The target is diaminopimelate epimerase from Bacillaceae, possibly a single domain of it.

Target sequence: MSEDYAFRFHIKDSYPIDKPETKEAVVFTKIKTKAGDILFEGDVRVHVTSIGIFPVVKDIASAVSNKSLRQLLTAEVKRYVRPHRNFL

Starting antibody Fv, with heavy (HC) and light (LC) chains each numbered sequentially: VH: QVQLVQSGAEVKETGESLNISCKVSGNVTNVDQISWVRQMPGNGLEWMGRIKIFNSETNYRPSFQGHVTISADKSTSTAYLQWRSLKASDTAMYYCARKSDYDDEETWHNEYVFIWGQGTMVTVSS VL: EIVMTQSPLTLPVTPGAPASISCRSSQSLLDSDGYNYLDWYLQKPGQSPQLLIYLASNRASGVPDRFSGSGSGTDFTLKISRVEAEDVGVYYCMQTYSNLDFGQGTRLEIK

This is the structural model for those sequences.
Amino acid sequence: MSEDYAFRFHIKDSYPIDKPETKEAVVFTKIKTKAGDILFEGDVRVHVTSIGIFPVVKDIASAVSNKSLRQLLTAEVKRYVRPHRNFL
Amino acid sequence: QVQLVQSGAEVKETGESLNISCKVSGNVTNVDQISWVRQMPGNGLEWMGRIKIFNSETNYRPSFQGHVTISADKSTSTAYLQWRSLKASDTAMYYCARKSDYDDEETWHNEYVFIWGQGTMVTVSS
Amino acid sequence: EIVMTQSPLTLPVTPGAPASISCRSSQSLLDSDGYNYLDWYLQKPGQSPQLLIYLASNRASGVPDRFSGSGSGTDFTLKISRVEAEDVGVYYCMQTYSNLDFGQGTRLEIK
Repeated sequence: MSEDYAFRFHIKDSYPIDKPETKEAVVFTKIKTKAGDILFEGDVRVHVTSIGIFPVVKDIASAVSNKSLRQLLTAEVKRYVRPHRNFL
Repeated sequence: QVQLVQSGAEVKETGESLNISCKVSGNVTNVDQISWVRQMPGNGLEWMGRIKIFNSETNYRPSFQGHVTISADKSTSTAYLQWRSLKASDTAMYYCARKSDYDDEETWHNEYVFIWGQGTMVTVSS
Repeated sequence: EIVMTQSPLTLPVTPGAPASISCRSSQSLLDSDGYNYLDWYLQKPGQSPQLLIYLASNRASGVPDRFSGSGSGTDFTLKISRVEAEDVGVYYCMQTYSNLDFGQGTRLEIK
């Protein structure tokens, strides 16, 4: 069992993009360990559609290198964006 | 900590104009929306409309379209609710509300919330 | 515009007893993403409303676990497993599927 992480998110911007019924949300993201070390602080783009919420894979990969942390970050940013979806 | 601070209570007569305000503490982005909610005496909450502060894009409940004006000033992070001619039926408590990130450093975990202003009581006598 | 209908409109409850509040919407709040866009609020006497439940069943931070939300589509329920004196106030369901619409409110009273 590896170290637990904490996440903070804030939607900075949202705009339609050149895909049908898709908005791009710019999500400021901070990731820290339980010990308090900041692992990432920056923007992650998230594509918001009527059928789902899709973090931009390139931005996830750039944020963290560890595969299991990438999966966790993907899940956490989707969970954060979901209740905001209809207010973007 | 984000807060919404509304202007003070108003006592007005039928036919007068009125402008009430809702000031947002903190920085405003293009995703910041302010909703106005009416609560008539002894009654429930009623959504009136919303505005995106950054670009003034508005959306009204149809029953309020043309009866009130919602506006904003992004330089002061303030939303407004305006009447050109008040009616006695406009007597109500008016709230502004905004979705926000919960900013509790101890939890370090964003929560979906709506943050509500303290309310502005408007009394219109005939 | 989605009509939200709550029942009962007044709910007298003995302290320690359970309470249940129903909310029905005029159209489904379940979207193609599998989520129900329905929130519950409490307005205590003299206060602004506060969020209890979002997306039908998720408790907001700091909300006691005696509060729970359930339901899907057009029928939703807020339950309080053991009512306490501090729970007095008016409970609203609110849809977030398209714009916002509130139910009429349910006034919870201690009898």

The structures and binding effects below are a prediction model's estimates, presumably reasonable but not measured.

What happens when LC Thr96, in CDR-L3, changes to Phe?

Result: Predicted affinity falls sharply, and the mutant has no reliable pose. The threonine lies against target Phe87, and its backbone hydrogen-bonds to target Asn86. A benzene ring may fit poorly here, but the cause is unresolved.

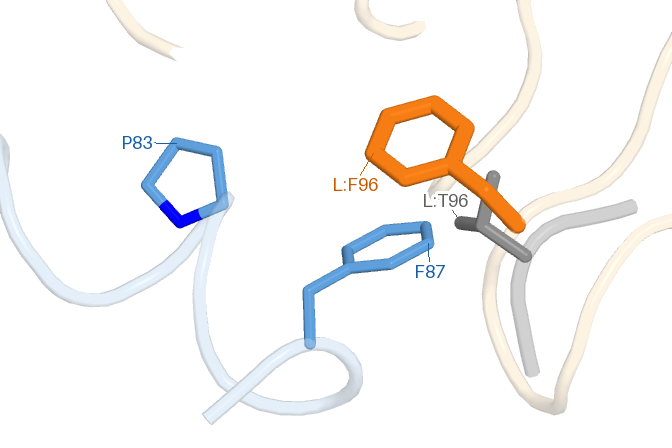
LC Thr96 to Phe near Pro83 and Phe87, with the old side chain gray, the new orange and target residues blue. Each close-up shows one of several predicted models, with close polar atoms joined by dashes; the text counts only contacts that most of the models share.

What is the effect of HC Asn30 to Thr, HC Asp101 to Leu and LC Tyr37 to Asn?

Result: Predicted affinity falls steeply, leaving the pose uncertain. Each original residue hydrogen-bonds to the target: HC Asn30 to Asp13, HC Asp101 to His10 and Tyr80, and LC Tyr37 to Arg85. Leucine's side chain cannot form such bonds, though any of the substitutions could be responsible.

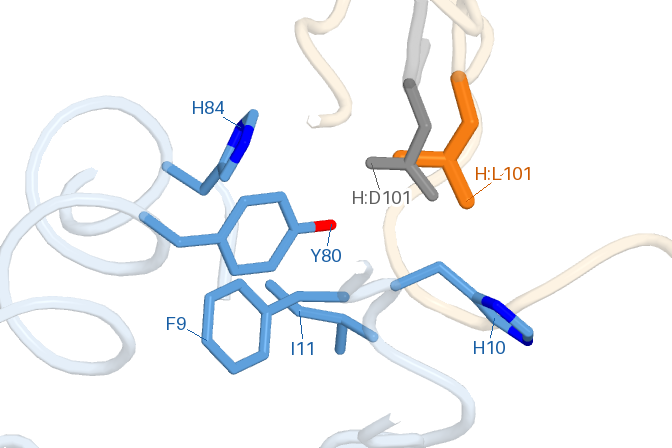
HC Asp101 to Leu near target His10, Tyr80 and His84.

How does a mutant with HC Asp103 to Trp, LC Leu55 to Tyr and LC Tyr97 to Ser compare?

Result: There is a large fall in predicted affinity, and no dependable pose. Tryptophan cannot keep the salt bridge from HC Asp103 to target Arg8. The other substitutions may disturb LC Leu55's packing on target Arg82 and Pro83, or LC Tyr97's backbone bond to target Asn86.

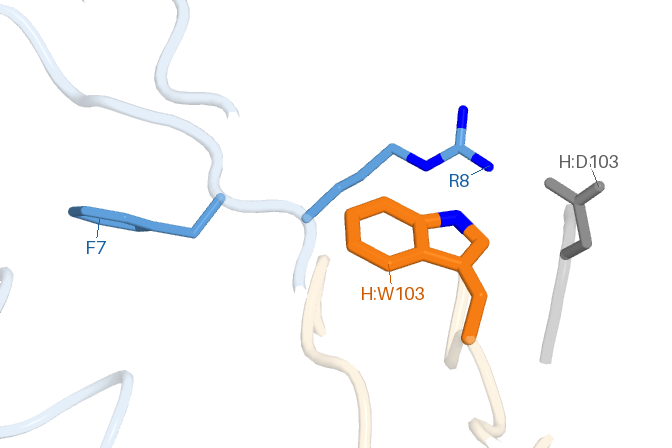
HC Asp103 to Trp near target Phe7 and Arg8, overlaid on the parent's pose.

What follows from HC Asp101 to His, HC Asp103 to Tyr and LC Tyr35 to Arg?

Result: Predicted affinity falls, and the pose is unsettled. CDR-H3 loses acidic side chains, while a positive charge replaces the ring resting on target Arg82. Charge repulsion is plausible but cannot be separated from the other effects.

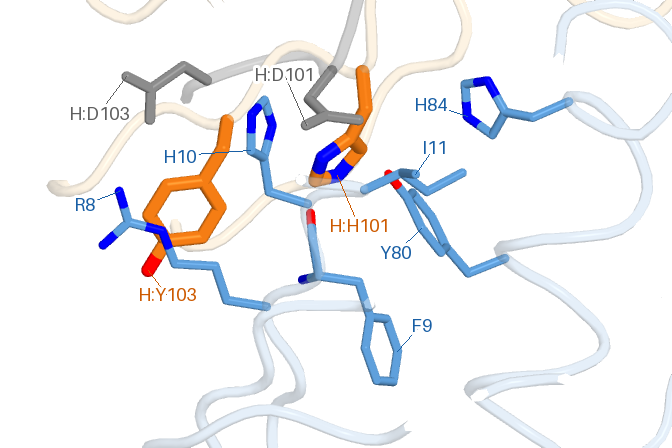
HC Asp101 to His and HC Asp103 to Tyr near target Arg8, His10 and Tyr80.

How do HC Asp101 to Gln, HC Phe114 to Ile and LC Tyr97 to Asn affect the parent?

Result: Predicted affinity falls a long way, with no trustworthy pose. Glutamine is longer than aspartate and neutral, so it may miss the bonds to target His10 and Tyr80. Isoleucine also removes a ring that contacts target Phe87. Neither explanation is tested alone.

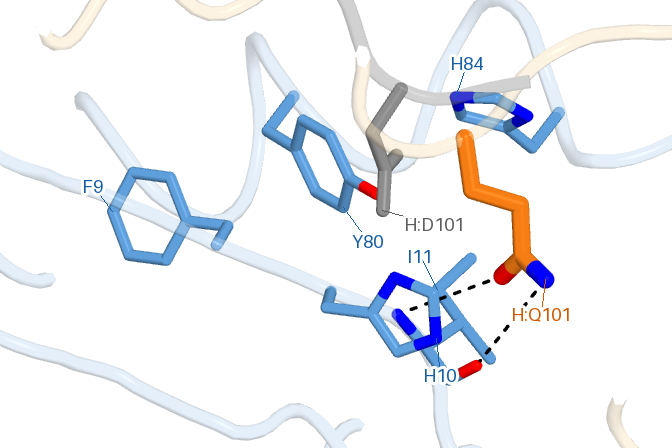
HC Asp101 to Gln near target His10, Tyr80 and His84.

What does LC Asp33 to Glu, in CDR-L1, do?

Result: Predicted affinity rises sharply, and this mutant becomes the parent. The aspartate forms salt bridges with target Arg82 and Arg85. Glutamate pairs with target Lys78 and Arg82, lies against Gly52 and hydrogen-bonds to the Ile53 backbone. Nearby, LC Asp31 gains a salt bridge to target Arg82, and LC Ser32 shifts its bond from the backbone of target Ser50 to that of Ile51. The extra methylene probably lets the same charge reach both the basic helix and the neighboring strand.

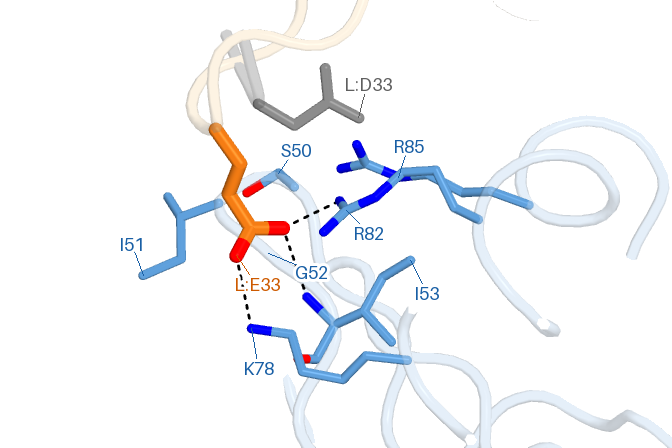
LC Asp33 to Glu among target Gly52, Ile53, Lys78, Arg82 and Arg85.

What if HC Val31 to Lys, HC Phe114 to Ile and LC Glu33 to Val are combined?

Result: Predicted affinity falls heavily, and the mutant cannot be placed with confidence. Valine cannot make LC Glu33's salt bridges. The packing of HC Val31 on target Ile11, Asp13 and Ser14, and of HC Phe114 on target Phe87, may also suffer.

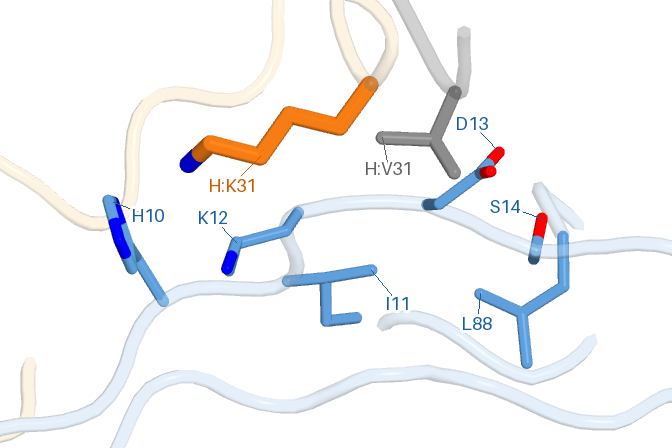
HC Val31 to Lys near target Ile11, Asp13 and Ser14.

What happens with LC Leu55 to Ile, in CDR-L2?

Result: Predicted affinity falls sharply. Leucine touches target Arg82 and Pro83, whereas isoleucine reaches only Pro83, and LC Glu33 also stops packing against Arg82. Since the two side chains are isomers, shape probably matters more than hydrophobicity.

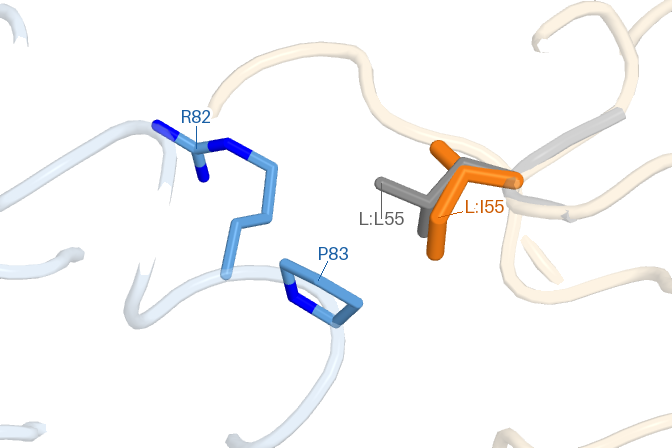
LC Leu55 to Ile beside target Arg82 and Pro83.

How does the combination of HC Asn110 to Ser, HC Tyr112 to His and LC Tyr35 to Gly fare?

Result: Its predicted affinity falls. HC Ser110 keeps the bond to target Phe9's backbone but gives up packing on Arg8, Phe9 and Tyr80. LC Gly35 hardly meets target Arg82, and LC Glu33 loses its packing there too. HC His112 retains target Pro83 and adds Tyr80, apparently too little to compensate.

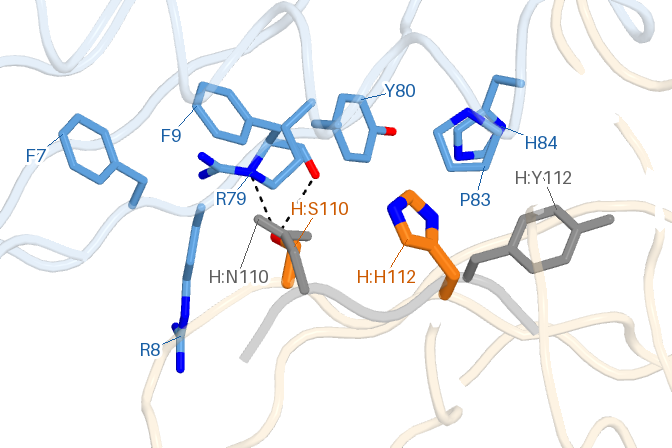
HC Asn110 to Ser and HC Tyr112 to His near target Phe9, Tyr80 and Pro83.

What comes of LC Glu33 to Ala, LC Tyr97 to Gly and LC Leu100 to His?

Result: The fall in predicted affinity is large, and no clear pose emerges. Alanine cannot pair with target Lys78 or Arg82. Glycine may loosen CDR-L3 at target Asn86, and histidine makes a contact with target Phe87 more polar. Their separate shares are unknown.

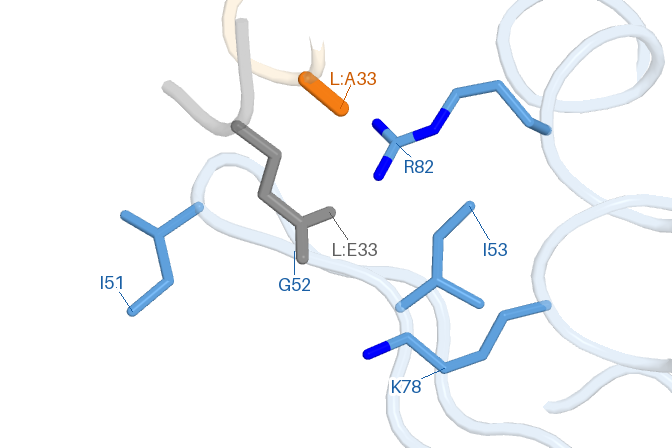
LC Glu33 to Ala near target Ile53, Lys78 and Arg82.

What is the outcome of HC Trp108 to Tyr, HC Tyr112 to Trp and LC Tyr54 to Ile?

Result: Predicted affinity falls. HC Trp108 spreads across target Ala6, Phe7, Arg8, Lys30, Ile31, Lys32 and Ile38, while the smaller tyrosine covers only Ala6 and Phe7. HC Trp112 trades target Pro83 for Tyr80 and His84, and the framework substitution at LC 54 also loses Pro83. HC Lys99 gains a bond to that proline's backbone, but LC Tyr37 loses its bond to target Arg85. Reduced packing is a likely contributor.

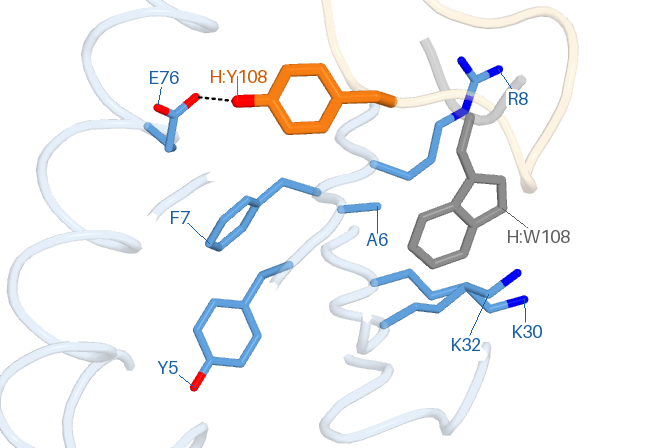
HC Trp108 to Tyr near target Ala6, Phe7, Arg8, Lys30 and Lys32.

What does LC Leu55 to Tyr do on its own?

Result: Predicted affinity falls steeply. Tyrosine still meets target Arg82 and Pro83, so local contacts do not explain this. Farther away, HC Thr29 gains target His10, but HC Asn30, HC Lys99 and HC Trp108 lose contacts with target Ser14, His84 and Ile31, respectively. The larger ring may shift how the antibody sits.

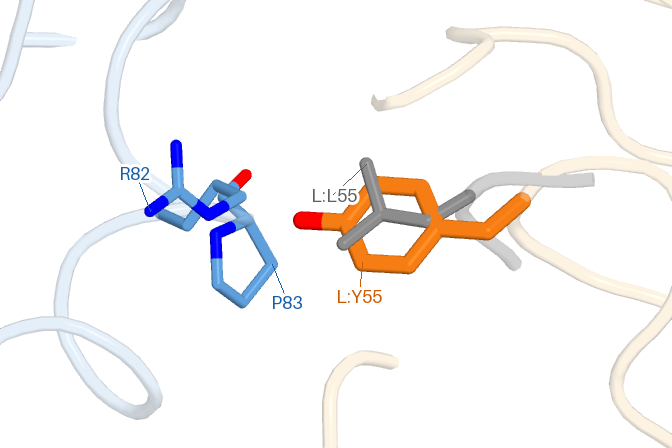
LC Leu55 to Tyr beside target Arg82 and Pro83.

How does LC Leu55 to Val compare with the parent?

Result: A large fall in predicted affinity follows. Valine loses target Arg82 and only grazes Pro83, and LC Glu33 no longer packs against Arg82. Taken with isoleucine and tyrosine, this suggests a site fitted to leucine's particular length and branching.

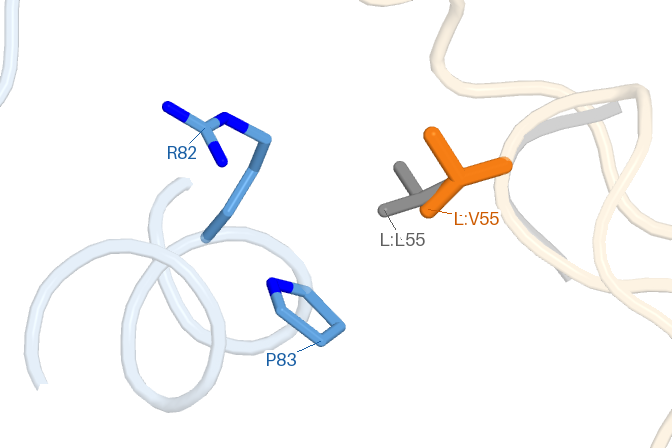
LC Leu55 to Val beside target Arg82 and Pro83.

What if the substitutions are HC Asp101 to Phe, LC Glu33 to Tyr and LC Thr96 to Arg?

Result: Predicted affinity falls sharply, and the pose is in doubt. Rings replace the carboxylates that bind target His10 and Tyr80 on one side and Lys78 and Arg82 on the other, while a charge arrives beside target Phe87. Any of these could contribute.

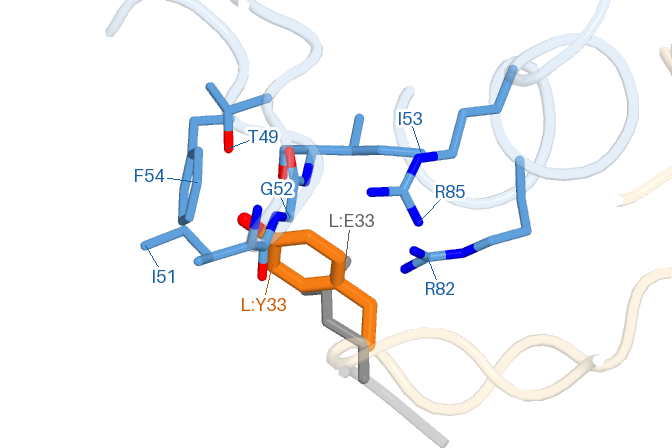
LC Glu33 to Tyr near target Gly52, Ile53 and Arg82, overlaid on the parent's pose.

What is the effect of HC Asn110 to Leu, in CDR-H3?

Result: Predicted affinity falls a long way. Leucine keeps target Tyr80 but loses the packing on Arg8 and Phe9 and the bond to Phe9's backbone. Although similar in size to asparagine, it has no amide, and this strand edge probably needs a polar partner.

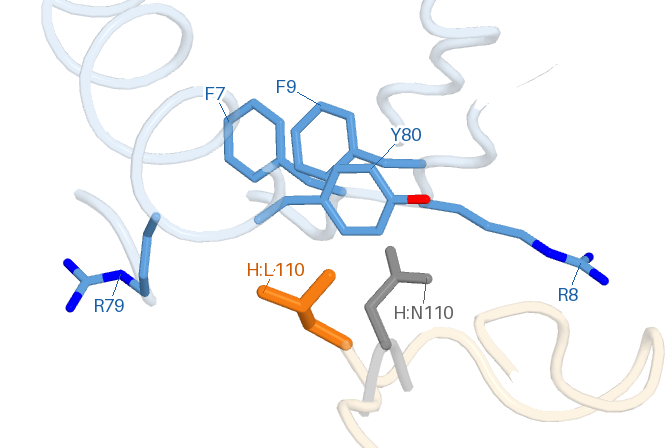
HC Asn110 to Leu near target Arg8, Phe9 and Tyr80.

What happens with HC Asp103 to Phe, LC Thr96 to His and LC Tyr97 to Phe?

Result: Predicted affinity rises, and all three substitutions pass into the new parent. HC Phe103 gives up the salt bridge to target Arg8 but still lies against it, a pairing that suits an aromatic ring. LC His96 preserves the contacts with target Asn86 and Phe87, whereas LC Phe97 scarcely touches Asn86. LC Tyr37 gains packing on target Arg82, and HC Trp108 loses target Ile31 and Ile38. These mixed changes do not identify the source of the gain.

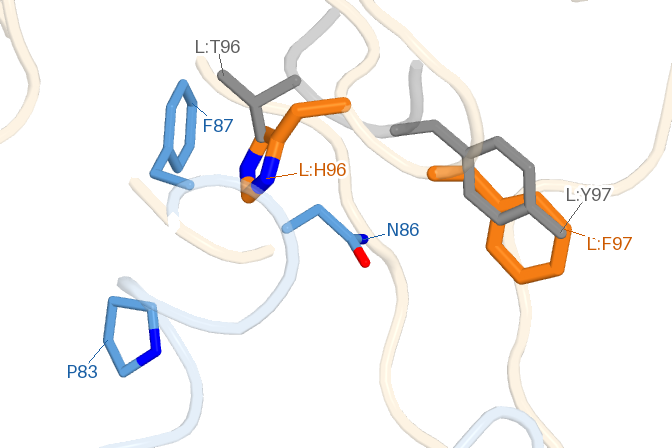
LC Thr96 to His and LC Tyr97 to Phe near target Pro83, Asn86 and Phe87.

How do HC Glu105 to Asn, HC Tyr112 to Leu and LC Leu100 to Tyr change things?

Result: Predicted affinity falls heavily, without a reliable pose. Neutral asparagine cannot keep HC Glu105's salt bridge to target Arg8. Leucine lacks the ring and hydroxyl with which HC Tyr112 engages target Tyr80, Pro83 and His84, and LC Tyr100 may crowd target Phe87. No single cause is isolated.

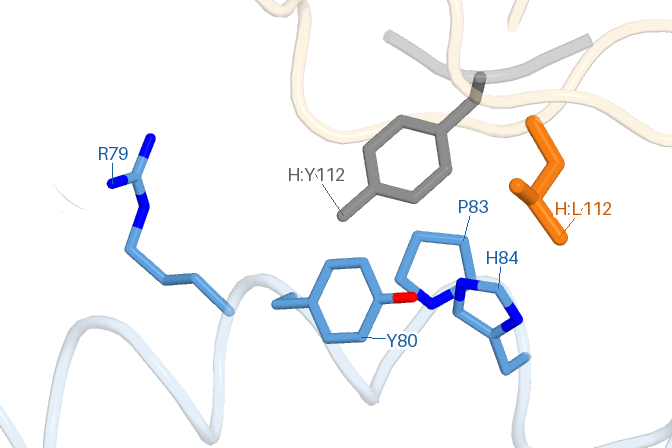
HC Tyr112 to Leu near target Tyr80, Pro83 and His84.

What follows from HC Gln33 to Ile, HC Lys52 to Arg and HC Lys99 to Pro?

Result: Predicted affinity rises, and this mutant replaces the parent. HC Ile33 loses a bond to target Phe87's backbone but still packs against that residue, as does HC Pro99, which gives up target Pro83. HC Arg52 adds a bond to target Leu88's backbone, though its charge remains close to target Lys23, and HC Tyr112 gains one to the Pro83 backbone. A more hydrophobic setting for Phe87 may help, but the credit belongs to the group.

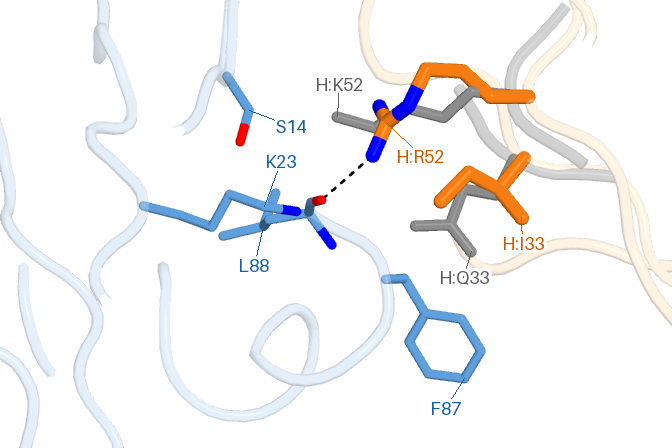
HC Lys52 to Arg and HC Gln33 to Ile near target Lys23, Phe87 and Leu88.

That mutant is the best overall, with a confidently modelled interface and predicted affinity far above the start. It carries HC Ile33, Arg52, Pro99 and Phe103, and LC Glu33, His96 and Phe97.

Final sequence: VH: QVQLVQSGAEVKETGESLNISCKVSGNVTNVDIISWVRQMPGNGLEWMGRIRIFNSETNYRPSFQGHVTISADKSTSTAYLQWRSLKASDTAMYYCARPSDYFDEETWHNEYVFIWGQGTMVTVSS VL: EIVMTQSPLTLPVTPGAPASISCRSSQSLLDSEGYNYLDWYLQKPGQSPQLLIYLASNRASGVPDRFSGSGSGTDFTLKISRVEAEDVGVYYCMQHFSNLDFGQGTRLEIK

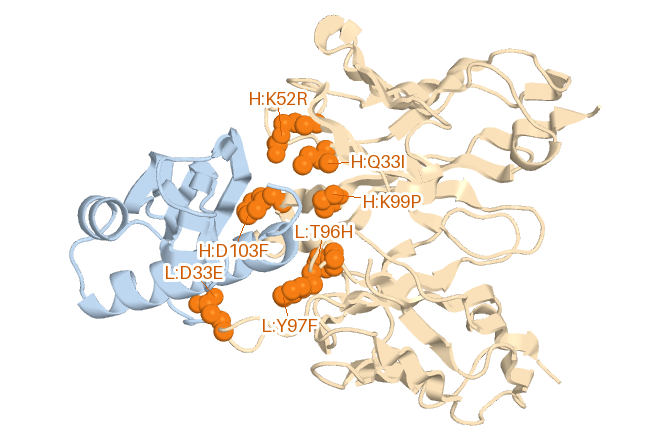
The final complex, with the target pale blue, the binder pale orange and side chains that differ from the start as orange spheres.

Against the target's basic helix, the predictions favor acidic side chains, above all LC Glu33 reaching Lys78 and Arg82, supported by LC Asp31. They favor a close fit around target Arg82 and Pro83 from LC Leu55, LC Tyr35, LC Tyr54 and HC Tyr112. Target Phe87 appears to suit largely hydrophobic neighbors: HC Ile33, Pro99 and Phe114, and LC His96 and Leu100. Along the target strand from Ala6 to Phe9, the favored arrangement has HC Trp108 as a broad cover, HC Phe103 and HC Glu105 at Arg8, and polar HC Asn110 at the backbone, with HC Asp101 bonding to nearby target Tyr80 and His84.

The clearest substitutions to avoid, each predicted to be costly alone, are Ile, Val or Tyr at LC 55, Leu at HC 110 and Phe at LC 96. Removing the acid at LC 33 or HC 101, or shrinking HC Trp108, also looks unfavorable, though that evidence comes only from combined substitutions.